# Shaping a nanobody against a NUDIX protein

Our target is a NUDIX domain-containing protein from Alphaproteobacteria. The site combines beta strands, neighboring helices and a loop near the C-terminus.

Here is the target: MQRWWGEPFSGAKLALIHDGAVVAYRRDEKAGIPFPGQWDLPGGGREGAESPEGCVSRELHEEFGLVLPASRLIWSRRYAARSDAGLCSFFFGAIGCGHEIDRIAFGSEGICWTMMPIDEFVSRQDAVPGLRARLADCVADLGGLGRITPPA

And our starting nanobody: QVQLVESGGGLVQAGGSLRLSCAASGRTVSDLNMGWFRQAPGKEREFVAAILKDDGATYYADSVKGRFTISRDNAKNTVYLQMNSLKPEDTAVYYCAARAEPPVSIVLPDSYDYWGQGTQVTVSS

Numbering is sequential along each chain, with no antibody scheme. Initially, the binder's CDR2 loop touches target S71, I74, I95, R147 and I148, while CDR3 runs along target strand I74–S76. Every structure and effect we discuss is computed rather than measured. Each design modifies the best so far, which we call the reference.

## Design 1: N33H, A57M, P102I, S105T

Binder N33 grazes target S71, and A57 grazes target R147 and I148. P102 rests on target A70, and S105 contacts target W75 and S76.

In the prediction, these substitutions appear to boost binding greatly, and we keep them. H33 and I102 pack against target S71, M57 reaches target R72 and P150, and T105 preserves serine's contacts. Larger side chains probably fill gaps, though we cannot credit any one.

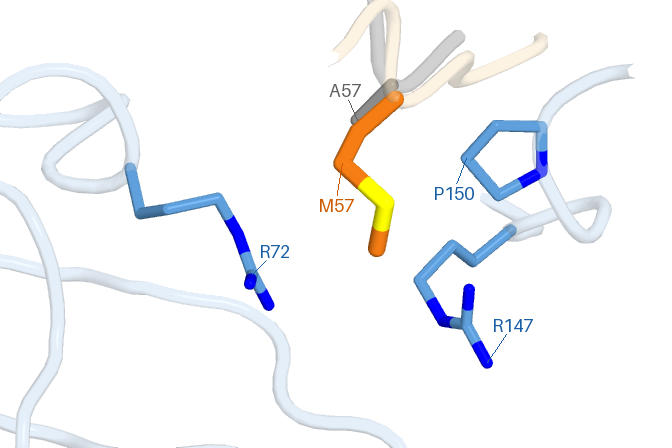
A57M near target R72, R147 and P150, with the old side chain gray, the new orange and target residues blue. These views use one predicted model apiece and draw its polar contacts as dashes; the text counts only contacts that most of the models share.

## Design 2: M57I, T58M, P103N, L108R

M57 lies against target R72 and P150, and P103 against target E53, S76 and F92. T58 and L108 skim target I148 and D141, respectively.

The thing to know is that this set weakens the predicted interaction, so the reference stands. R108 forms a salt bridge with target D141 but approaches the target's positive R77. I57 loses target P150, and N103 loses target F92. Lost packing may outweigh the new bridge.

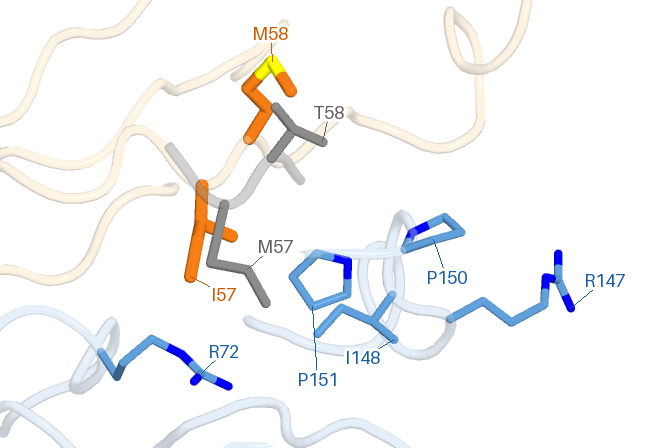
M57I and T58M near target R72, I148 and P150.

## Design 3: Y59L, V104D

Y59 sits on target I74, I95 and L145, while V104 brushes target L73–W75.

Set against the reference, this variant's modelled binding is superior, and it takes over. The nanobody shifts: L59 meets target I74 and I148, D104 pairs backbones with target S76, D55 forms a salt bridge with target R72, and M57 reaches target I95. Some packing elsewhere goes, but both loops may sit better.

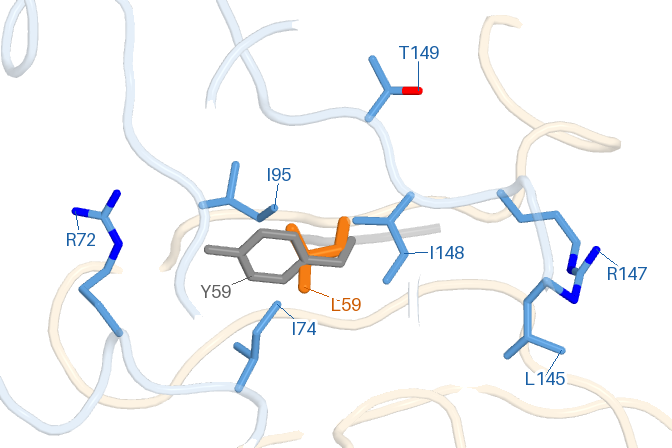
Y59L among target I74, I95, L145 and I148.

## Design 4: M57A, L59Y

M57 now touches target R72, I95 and P151, and L59 touches target I74 and I148.

By the computation, reverting both appears to compromise binding severely. Y59 reaches target I95, but A57 retains only target P151, and D55's bridge to target R72 disappears. Alanine is probably too short, and tyrosine may reposition CDR2.

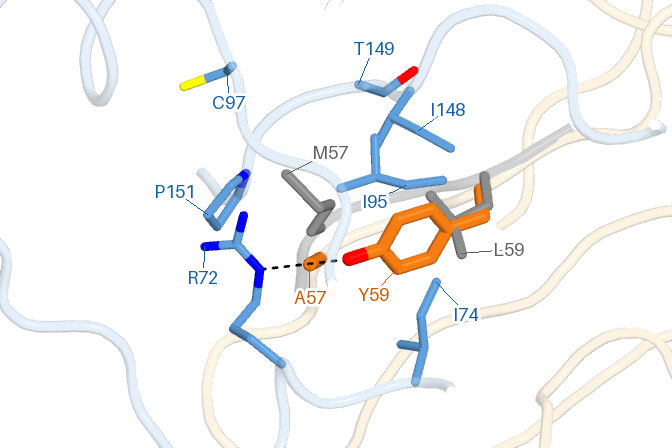
L59Y and M57A near target R72, I74, I95 and P151.

## Design 5: H33L, L59Y

H33, in CDR1, leans on target S71, and L59 again starts against target I74 and I148.

What matters here is that the pair greatly weakens the predicted interaction. L33 finds no stable partner, Y59 meets target I74, I95 and R147, and D55's bridge breaks again. That repeated loss casts suspicion on tyrosine, without isolating it.

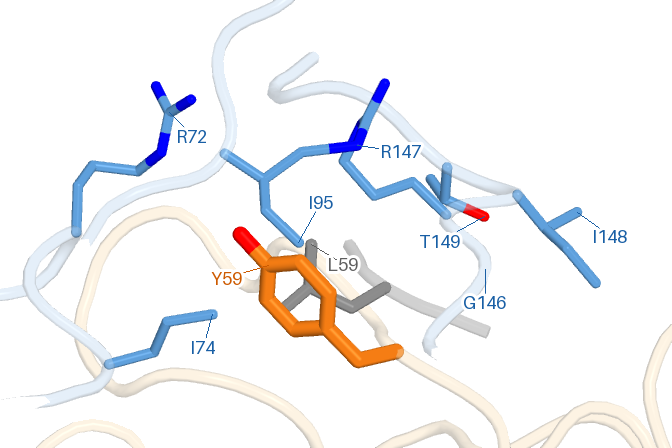
L59Y near target I74, I95 and R147.

## Design 6: L52E, D55E, L59Y, L108V

L52 covers target R72 and I74, and D55 pairs with that arginine. L59 contacts target I74 and I148, and L108 grazes target L145.

Compared with the reference, predicted binding is far inferior. No reliable arrangement emerges, so contacts cannot explain it. One possibility is the cost of burying glutamate beside target I74.

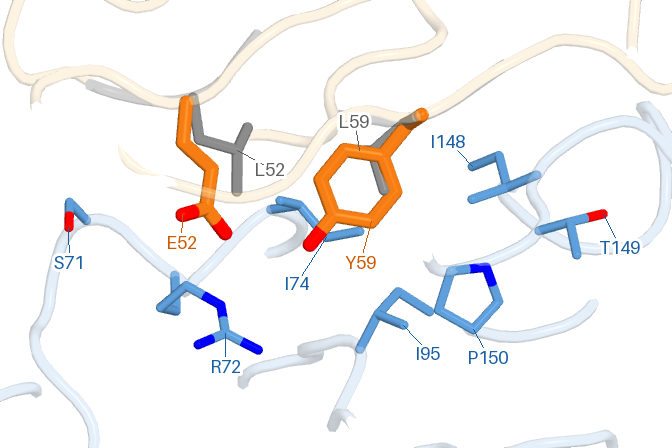
L59Y and L52E, overlaid on the reference pose, near target R72, I74 and I95.

## Design 7: L59G, I102L

L59 rests on target I74 and I148, and I102 on target E53 and L73.

In the model, this pair appears to compromise binding badly, leaving the nanobody's placement uncertain. Glycine removes a hydrophobic side chain and may loosen CDR2, though leucine's different branching at 102 could also matter.

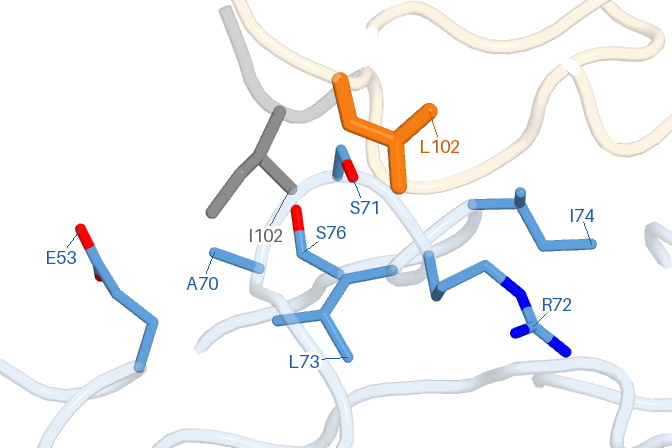
I102L, overlaid on the reference pose, near target E53 and L73.

## Design 8: L52Q, D55A

Both original residues engage target R72, and L52 also touches target I74.

The point to note is that the expected interaction weakens sharply. We have no trustworthy new contacts, but alanine cannot form a salt bridge, and polar glutamine plausibly suits this patch less than leucine.

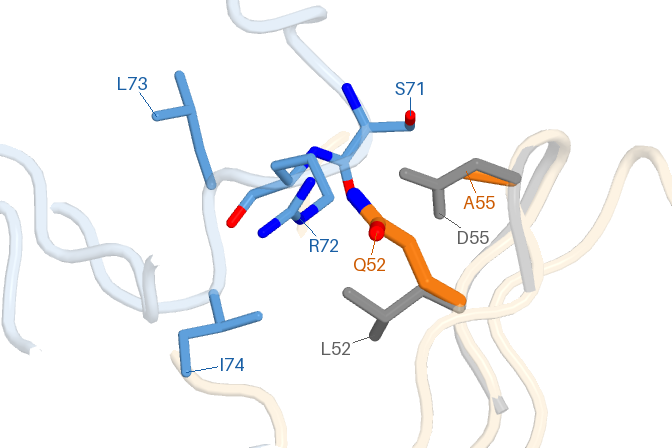
L52Q and D55A, overlaid on the reference pose, near target R72 and I74.

## Design 9: L52F, L59M, I102V, L108Y

L52 and L59 share target I74, I102 meets target E53 and L73, and L108 skims target L145.

Beside the reference, this variant's computed binding is much poorer, and its position is unresolved. The replacements remain largely hydrophobic, which suggests that shape matters too.

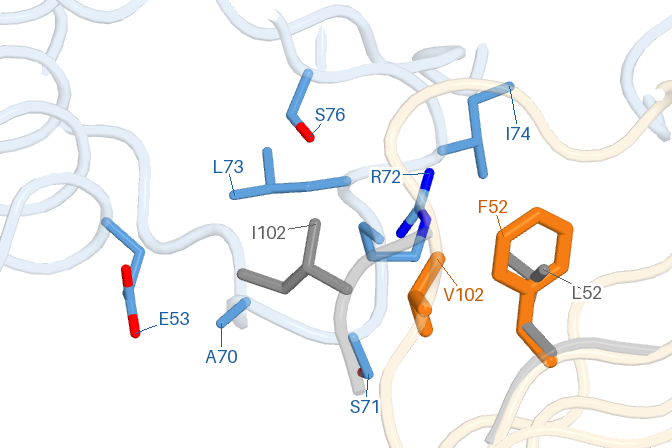
I102V and L52F, overlaid on the reference pose, near target E53, R72, L73 and I74.

## Design 10: L52M, T105H

L52 lies on target R72 and I74, while T105 packs against and hydrogen-bonds to target W75.

These substitutions appear to undermine predicted binding severely. Without a dependable structure, we can only guess that histidine crowds the tryptophan or that flexible methionine fits less snugly.

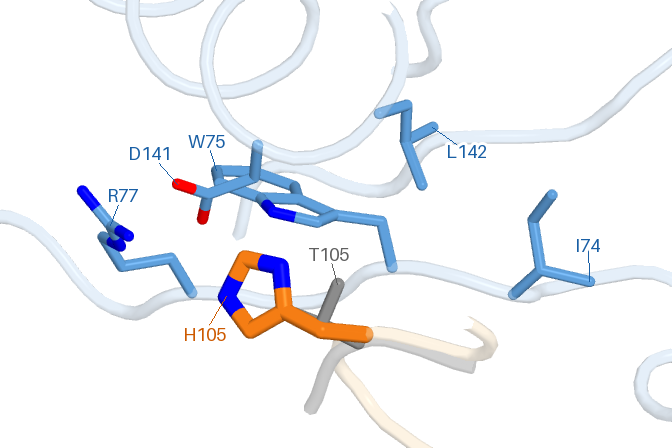
T105H, overlaid on the reference pose, near target W75 and D141.

## Design 11: H33F, T58G, D104E, I106V

H33 touches target S71, and T58 brushes target T149. D104 and I106 pair backbones with target S76 and I74, respectively.

The thing to know is that the modelled interaction becomes far weaker, with no clear placement to explain why. Even conservative substitutions might disturb the strand pairing, and glycine might loosen CDR2.

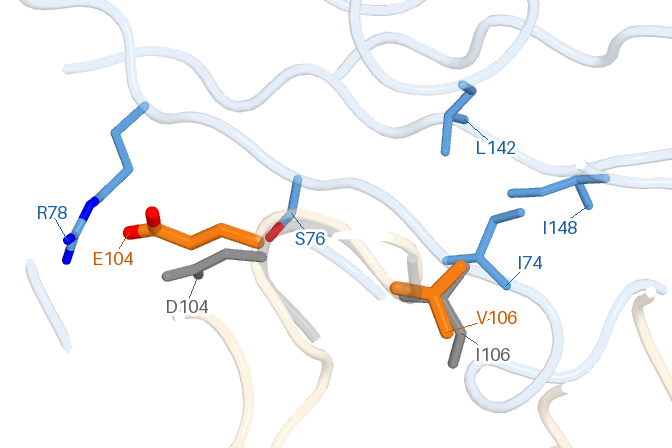
D104E and I106V near target I74 and S76.

## Design 12: M57E, D104N

M57 spans target R72, I95 and P151, and D104 bonds to the backbone of target S76.

Against the reference, expected binding is far inferior, and the contacts are uncertain. Glutamate could attract the arginine, but probably replaces methionine's nonpolar packing poorly. Asparagine's share is unknown.

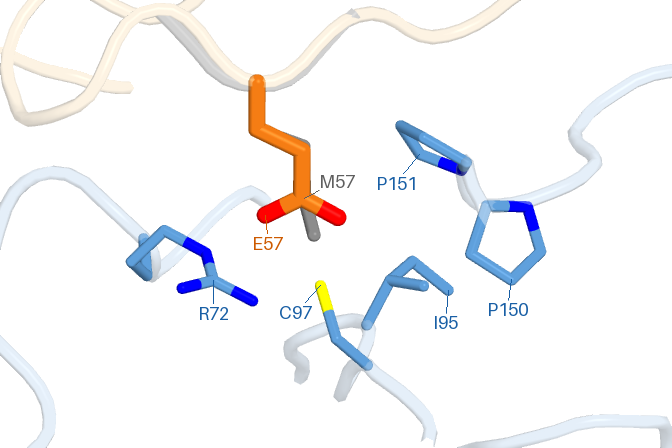
M57E, overlaid on the reference pose, near target R72, I95 and P151.

## Design 13: K53N, M57Q

K53 rests against target S71, and M57 against target R72, I95 and P151.

In the prediction, this pair appears to compromise binding heavily, and no convincing complex forms. Position 57 again seems to prefer methionine, although every replacement has come with other substitutions.

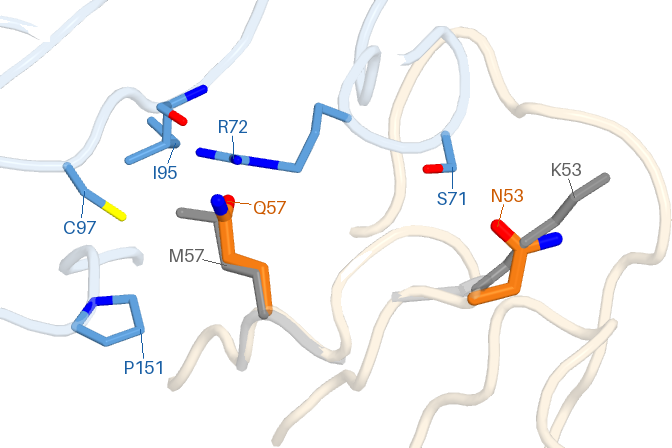
M57Q and K53N, overlaid on the reference pose, near target S71, R72 and I95.

## Design 14: D104K, T105S

Our reference is still design 3, where D104 pairs with target S76 and T105 contacts target W75.

What matters here is that the predicted interaction strengthens, so we carry both forward. K104 keeps the pairing and adds a backbone hydrogen bond to target W75. S105 bonds to the backbone of target D141, P103 pairs with target S76, and V107 reaches target L142. The gain may reflect better backbone alignment, since lysine forms no salt bridge.

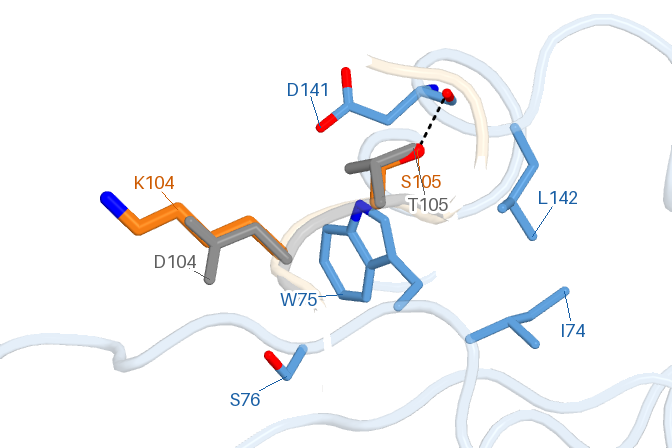
D104K and T105S near target W75, S76 and D141.

## Design 15: I102F, P103F, K104Q, I106M

I102 touches target E53, L73 and F92, while P103, K104 and I106 hydrogen-bond along target I74–S76.

Set against the reference, modelled binding is far inferior. F102 moves onto the strand, F103 loses backbone pairing with target S76, and the bonds from binder 104 to target W75 and binder S105 to target D141 vanish. M106 keeps isoleucine's contacts. The bulky rings may distort CDR3.

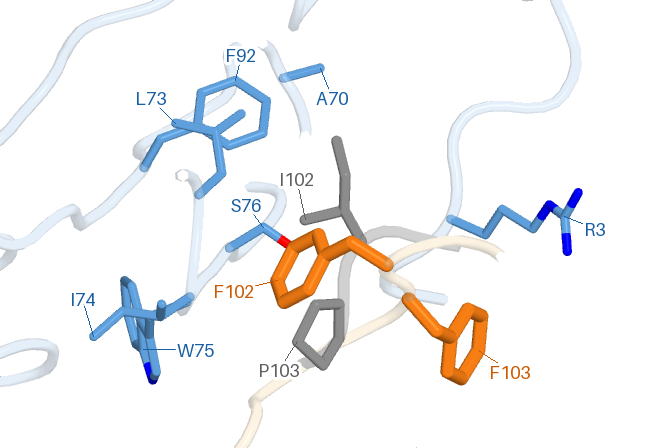
I102F and P103F near target L73, I74, S76 and F92.

## What this target wants

Design 14 is our best, predicted to bind far better than the start. It carries N33H, A57M, Y59L, P102I and V104K, with serine restored at 105.

Its sequence is: QVQLVESGGGLVQAGGSLRLSCAASGRTVSDLHMGWFRQAPGKEREFVAAILKDDGMTLYADSVKGRFTISRDNAKNTVYLQMNSLKPEDTAVYYCAARAEIPKSIVLPDSYDYWGQGTQVTVSS

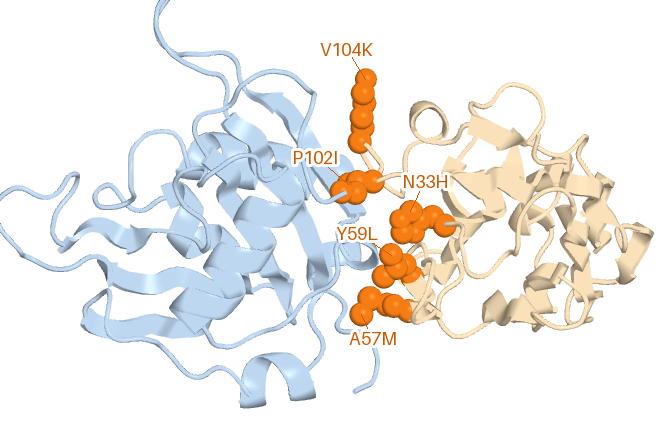
The final complex, target pale blue and binder pale orange, with side chains that differ from the start as orange spheres.

Because the substitutions come in groups, our lessons are inferences. In CDR2, the predictions favor leucines at 52 and 59 around target I74, methionine at 57 across target R72 and I95, and aspartate at 55 to pair with that arginine. Binder H33, K53 and D54 surround target S71.

In CDR3, they favor backbone pairing with the target strand through P103, K104 and I106, with a small hydroxyl side chain at 105. On either side, branched hydrophobic residues fit: I102 against target L73 and F92, and V107 against target L142 and L145.

They disfavor combinations that put polar residues at binder 52 or 57, tyrosine or glycine at 59, or bulky aromatic rings at 102, 103 or 105.